Scientist: The target is a phage head-tail connector protein from Bacillales.

Target sequence: MISNEILEDFKRRLRITHSSENEMITSLLEQSYADIQYKCGHFNLDENIRGKELVLERTRYLYHDAIEYFEERFVNQIHSLGIELSVNGSDDNDTSQLQT

Starting binder: SLSRERLNRFLKLIAEVLNIFSKRLPTKEEVYAQLYEKVKDGAGNFVKLLRFLKRKLKWSPHAQKVIDIMIEVAKQIEKEFQ

Folding the sequences together gives this model.
Amino acid sequence: MISNEILEDFKRRLRITHSSENEMITSLLEQSYADIQYKCGHFNLDENIRGKELVLERTRYLYHDAIEYFEERFVNQIHSLGIELSVNGSDDNDTSQLQT
Amino acid sequence: SLSRERLNRFLKLIAEVLNIFSKRLPTKEEVYAQLYEKVKDGAGNFVKLLRFLKRKLKWSPHAQKVIDIMIEVAKQIEKEFQ
């Protein structure tokens, strides 16, 4: 779930000072969080700075109707997060067959 | 078997190669230069890790292509060090 702190961080970065779009923006943040986790693996927004930044940036591209440019611009960061989370994911599921 | 420390080094290497070649495909010679010293004593395990990451990064067609080149080169390095 998207916390109010994440919503306000997003709004601050885009200099949005009203609340009339809060439900829409929250929905975009949820969509971005789901997509980044689909590509990279599960993470907590409060604990993973790289994951949080990707979610905020993806949402900014969505908000400006420019989502088709997001992946190209951030491909390296998305790959890196996916690899990071493979190391930090469940020891049993993603990498256990490789360690023995 | 693959220790946690070696696993981390291999994963960092794979991320580095993907980063270097994010906008174009490398040649085999370029990949060989990136991999040789770092994987020569564990190339078989490196290939297994590459196959795992290929599945995880299936959403990225470019990563698929770079990883395939890395697999081919890692197999050659393994053959050289048998």

All structures and binding effects here are computed, and would take experiments to confirm.

What does the binder mutation L7A do?

Colleague: L7, in helix 1, rests against target Q99. With alanine, predicted affinity is about the same, so the starting design remains the current lead. A7 only grazes target T95, while binder K56 gains contact with target C40. The leucine seems dispensable in this setting.

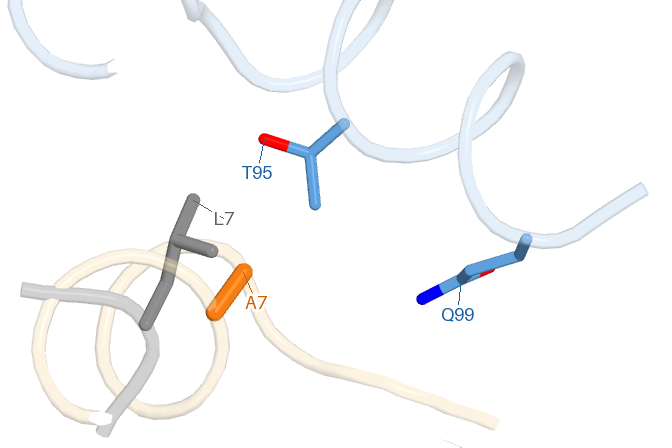
L7A beside target T95 and Q99, with the old side chain gray, the new one orange and target residues blue. Only one of the repeated predictions is pictured each time, with dashes for its possible hydrogen bonds; the text follows the consensus of the predictions, so the two can differ.

Scientist: What about I14M+K58I?

Colleague: I14 in helix 1 brushes target I83, and loop residue K58 has no steady partner. The pair scores below the current lead. The variant cannot be placed reliably on the target, so contacts do not tell us which mutation is responsible.

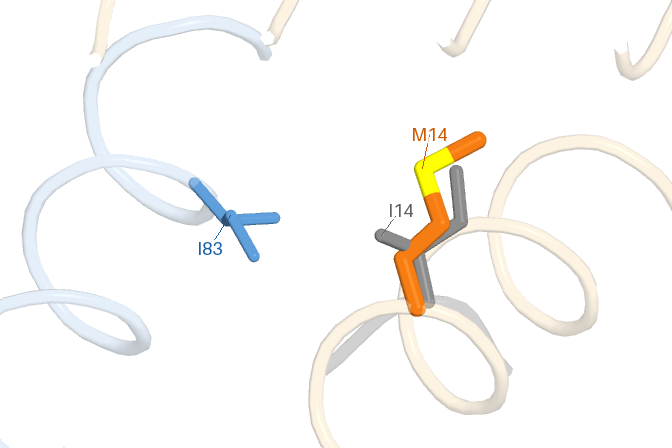
I14M with target I83.

Scientist: And L2M+N19A?

Colleague: L2, in the opening loop, lightly touches target L98 and Q99. N19 in helix 1 lies against target N76 and hydrogen-bonds to it. Predicted affinity rises, making this the current lead. M2 also skims target T100, A19 gives up the hydrogen bond, and binder R55 gains a salt bridge with target D94. An exposed hydrogen bond competes with water and may have been worth little, though neither mutation can be credited alone.

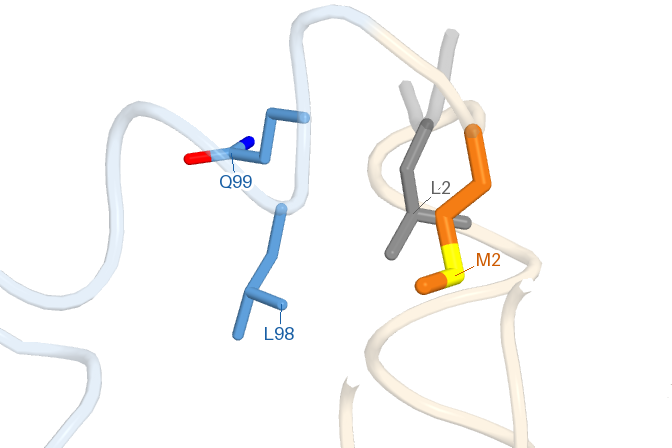
L2M with target L98 and Q99.

Scientist: Building on that, how does L18K+L53A fare?

Colleague: L18 in helix 1 lies just within reach of target N76, H79 and I83, and L53 in helix 3 presses on that same I83. The pair is predicted to weaken binding greatly, leaving no dependable binding mode. Adding charge while removing nonpolar bulk probably disrupts packing here.

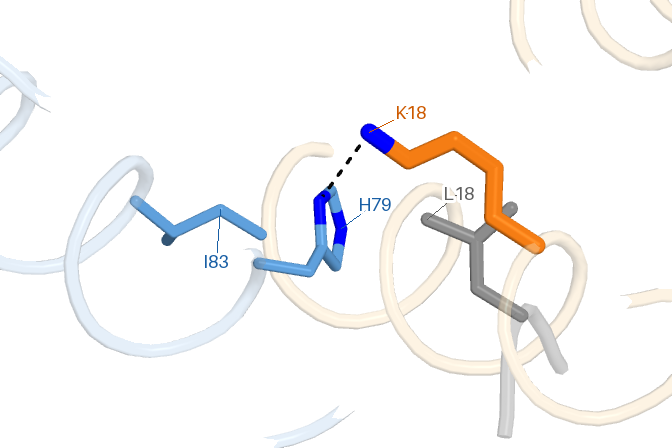
L18K with target H79 and I83.

Scientist: What happens with R4W+L49E?

Colleague: R4 in helix 1 grazes target Q99, as L49 in helix 3 does target L98. The calculation disfavors this variant, and its placement is uncertain. Glutamate may suit a leucine neighbor poorly, or tryptophan may be too bulky.

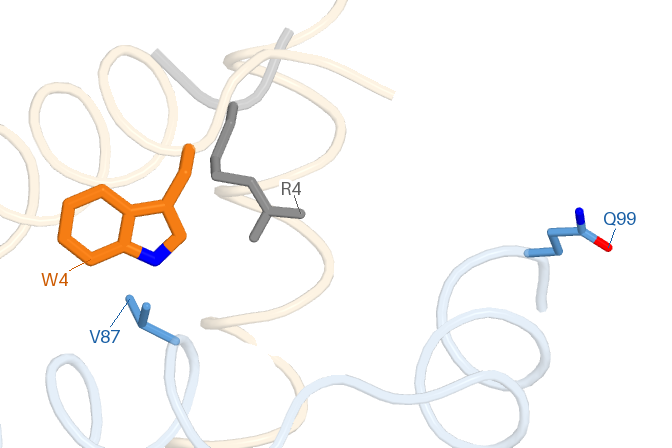
R4W with target V87 and Q99.

Scientist: And W59Y alone?

Colleague: Loop residue W59 nestles against target K39, E71, I78 and H79, and hydrogen-bonds to the K39 backbone. Predicted affinity falls sharply, and no clear arrangement emerges. Tyrosine can donate a hydrogen bond too, but its smaller ring and differently placed donor probably cannot reproduce the indole's fit.

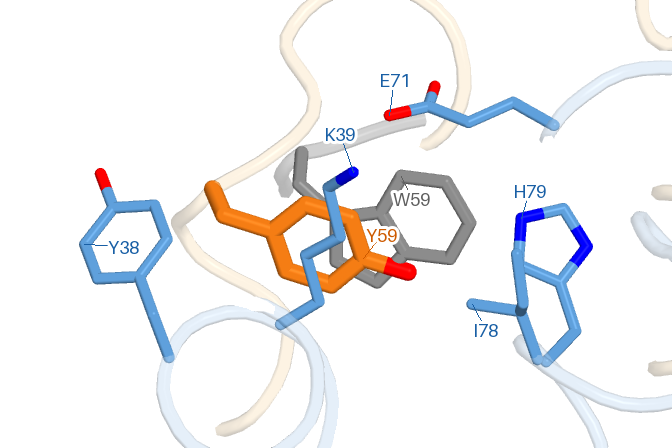
W59Y with target Y38, K39, E71, I78 and H79.

Scientist: What does L18Y do?

Colleague: L18 makes those light contacts with target N76, H79 and I83. Tyrosine scores far below the current lead, with no reliable placement. Together with the lysine trial, this suggests the site accepts longer, more polar side chains poorly.

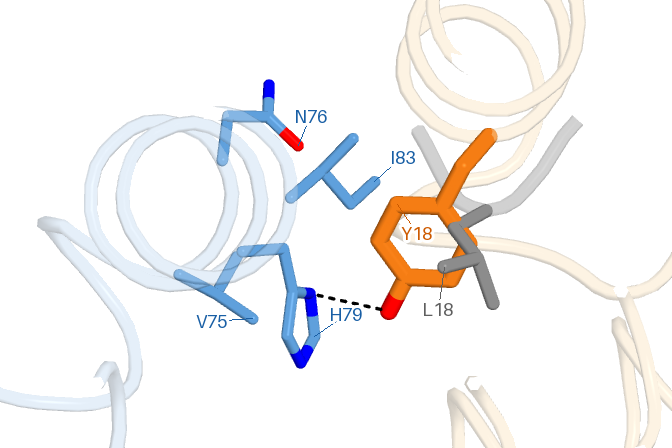
L18Y with target V75, N76, H79 and I83.

Scientist: How about S1L+W59I?

Colleague: S1, at the binder's tip, touches target T100 and hydrogen-bonds to its backbone, while W59 occupies its site by target K39 and H79. This variant is predicted to bind much more weakly. Its contacts are unresolved, but isoleucine lacks both a flat ring and a side-chain donor, which could explain the loss without S1L.

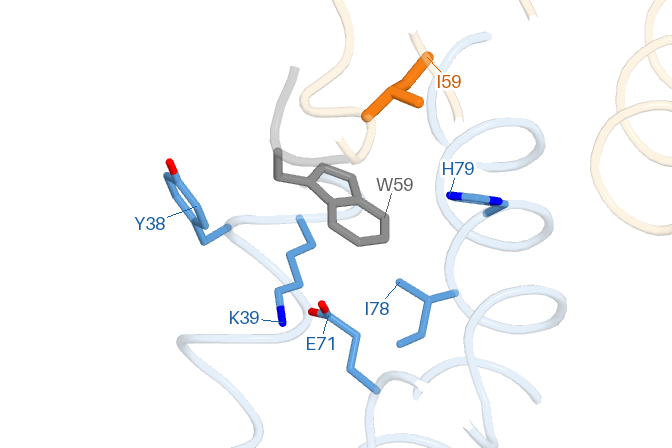
W59I, laid onto the earlier design's pose, with target Y38, K39, E71, I78 and H79.

Scientist: And A15Y?

Colleague: A15 in helix 1 just reaches target I83. Tyrosine is strongly disfavored by the calculation and yields no trustworthy complex. There may be too little room for a ring where this helix faces the target's.

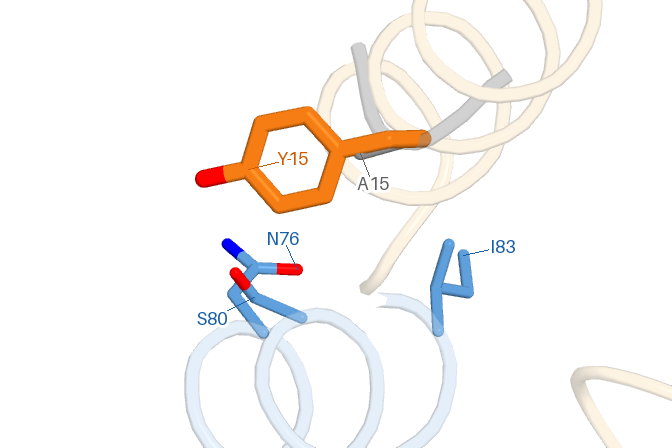
A15Y with target N76, S80 and I83.

Scientist: What about S22A+W59Q?

Colleague: Loop residue S22 skims target V75 and N76, and W59 spans target K39, E71, I78 and H79. Predicted affinity falls steeply, with no settled binding mode. Glutamine keeps an NH donor but lacks the broad aromatic face, so a donor alone may be insufficient. The share due to S22A is unknown.

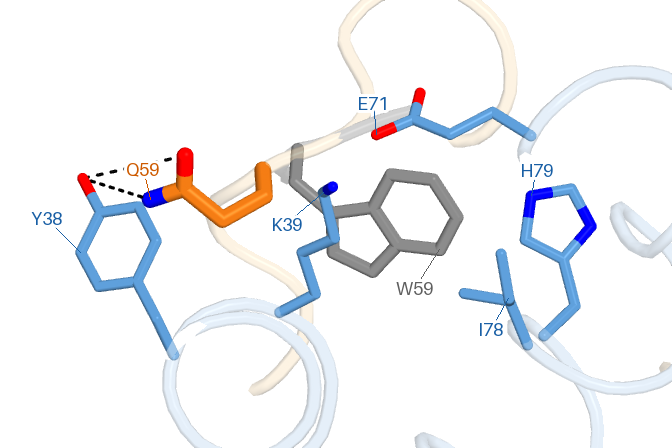
W59Q with target Y38, K39, E71, I78 and H79.

Scientist: And M2L+W59F?

Colleague: M2, which returns to leucine here, brushes target L98, Q99 and T100. W59 supplies its packing and the bond to target K39. The pair scores far below the current lead and cannot be positioned with confidence. Phenylalanine is aromatic but smaller and has no donor. Every replacement tried is consistent with a need for tryptophan's combination of shape and hydrogen bonding.

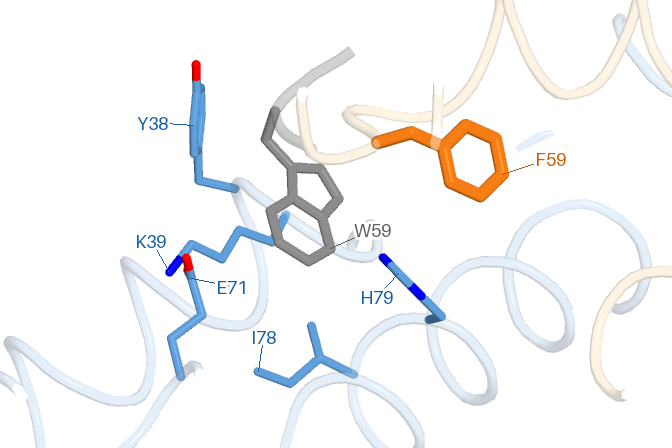
W59F, laid onto the earlier design's pose, with target Y38, K39, E71, I78 and H79.

Scientist: What does K58F do?

Colleague: K58, next to that tryptophan, makes no lasting target contact. The mutation is predicted to strengthen binding greatly and joins the current lead. F58 settles against target Y38, and binder K56 meets target S86, although binder R55 loses its salt bridge to target D94. Aromatic packing likely extends the patch around binder W59. Isoleucine here came paired with I14M, so whether a ring is essential remains open.

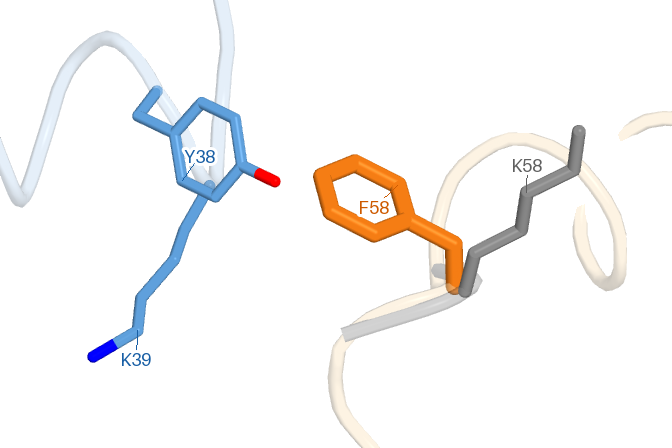
K58F with target Y38 and K39.

Scientist: How does L7V+L49M compare?

Colleague: L7 now rests on target V87 and Q99, and L49 grazes target L98. The variant is predicted to bind more weakly. M49 sits more firmly on target L98, but V7 only skims target L98 and Q99. Binder R4 loses a hydrogen bond to target Q99, and binder K56 and S60 lose packing on target S86 and H79, respectively. These scattered losses may outweigh the local gain.

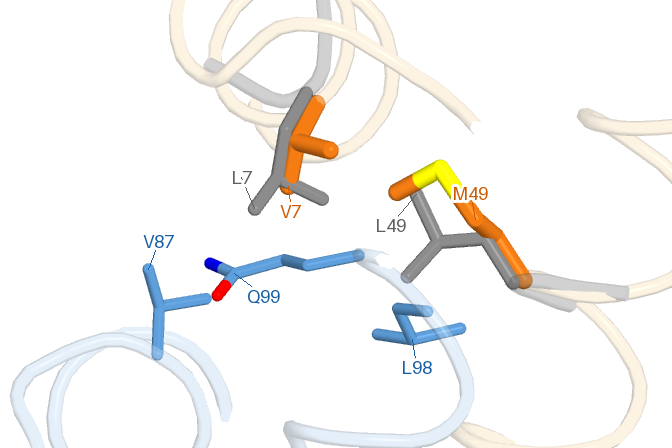
L7V+L49M with target V87, L98 and Q99.

Scientist: And F52S?

Colleague: F52 in helix 3 lies across target S86, D94, T95 and L98. Serine scores far below the current lead and retains only the D94 contact. Binder R55 replaces K56 in a salt bridge to target D94, binder K48 meets target L98, and binder R4 loses its bond to target Q99. A small polar side chain probably leaves the ring's space unfilled.

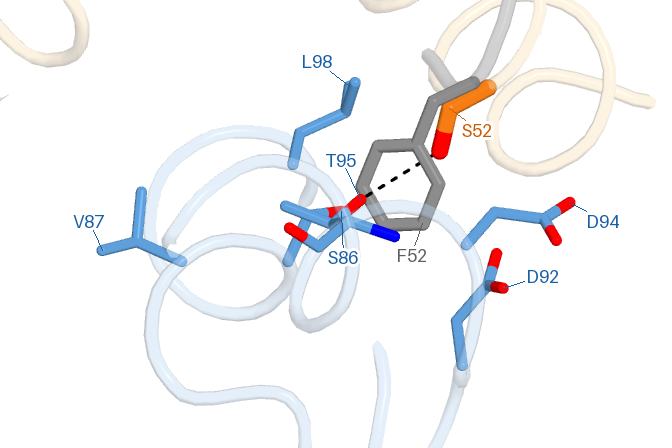
F52S with target S86, V87, D92, D94, T95 and L98.

Scientist: What about L49F+F52L?

Colleague: L49 lightly touches target L98, beside the surface that binder F52 covers. The calculation strongly disfavors the swap. F49 engages target V87 and L98, and binder M2 and L18 gain packing, but L52 holds only target D94. Binder R4's bond to target Q99 and binder K56's salt bridge to target D94 also go. A ring one turn away apparently cannot stand in for F52.

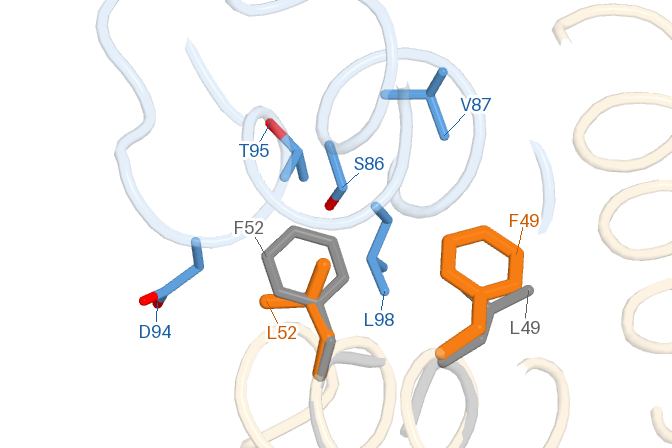
L49F+F52L with target S86, V87, D94, T95 and L98.

Scientist: What happens with L11A+A33K+Q34E?

Colleague: L11 in helix 1 leans on target I83 and V87, while A33 and Q34 in helix 2 have no stable target contact. The variant is predicted to bind much more tightly and becomes the current lead. A11 still touches target V87, and K33 and E34 stay off the interface. Binder R4 gains hydrogen bonds to target N88 and the V87 backbone, and binder L18 closes on target H79, though binder S1 loses its bond to target T100. Alanine may let helix 1 sit closer, but the new charges could also stabilize helix 2, and this trial cannot separate the effects.

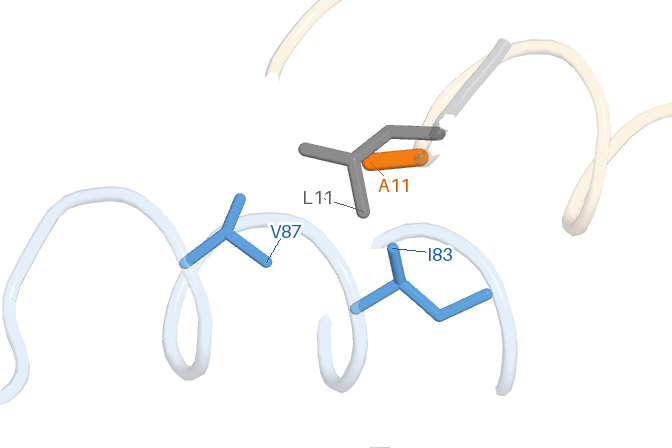
L11A with target I83 and V87.

Scientist: And K48Y+F52I+L57E?

Colleague: K48 in helix 3 brushes target L98, F52 covers target S86, D94, T95 and L98, and loop residue L57 rests on target H79. Predicted affinity falls a long way. Y48 hydrogen-bonds to target Q97 and lies against L98, but I52 keeps only target D94 and L98, and E57 has no steady partner. Binder F58 shifts from target Y38 to H79, G82 and I83. Binder W59 loses its bond to target K39, and binder L18 its packing on target H79. The glutamate may unsettle the loop, compounding the loss of the F52 ring.

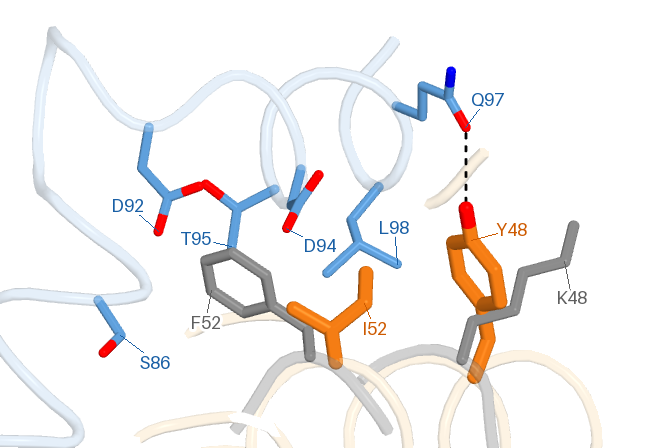
K48Y+F52I with target S86, D92, D94, T95, Q97 and L98.

Scientist: Which design ranks highest overall?

Colleague: The one carrying L2M+L11A+N19A+A33K+Q34E+K58F. It is predicted to bind far more tightly than the start, with a confidently modelled interface.

Its sequence is: SMSRERLNRFAKLIAEVLAIFSKRLPTKEEVYKELYEKVKDGAGNFVKLLRFLKRKLFWSPHAQKVIDIMIEVAKQIEKEFQ

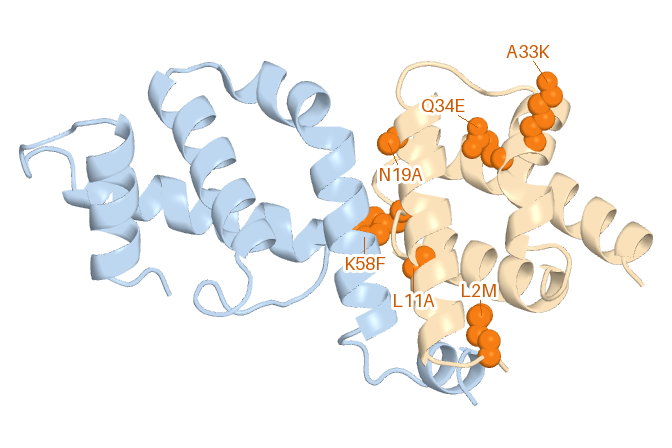
The final complex, with the target pale blue, the binder pale orange and side chains that differ from the start as orange spheres.

Scientist: So what does this target want from a binder?

Colleague: The predictions favor aromatic side chains in two regions. In the binder's loop, W59 lies against target K39, E71, I78 and H79 and bonds to the K39 backbone, with binder F58 alongside on target Y38. In helix 3, binder F52 covers target S86, D94, T95 and L98.

Between these regions, they favor keeping leucines at binder positions 18, 53 and 57 against target H79 and I83. Helix 1 appears to suit a small residue at 15, and probably at 11, with binder R4 supplying hydrogen bonds to target V87, N88 and Q99.

The calculations argue against replacing binder W59 or F52, and against bulky rings at 15 or 18. Charges at binder positions 18, 49 and 57 also look unfavorable, though that evidence comes only from combined mutations.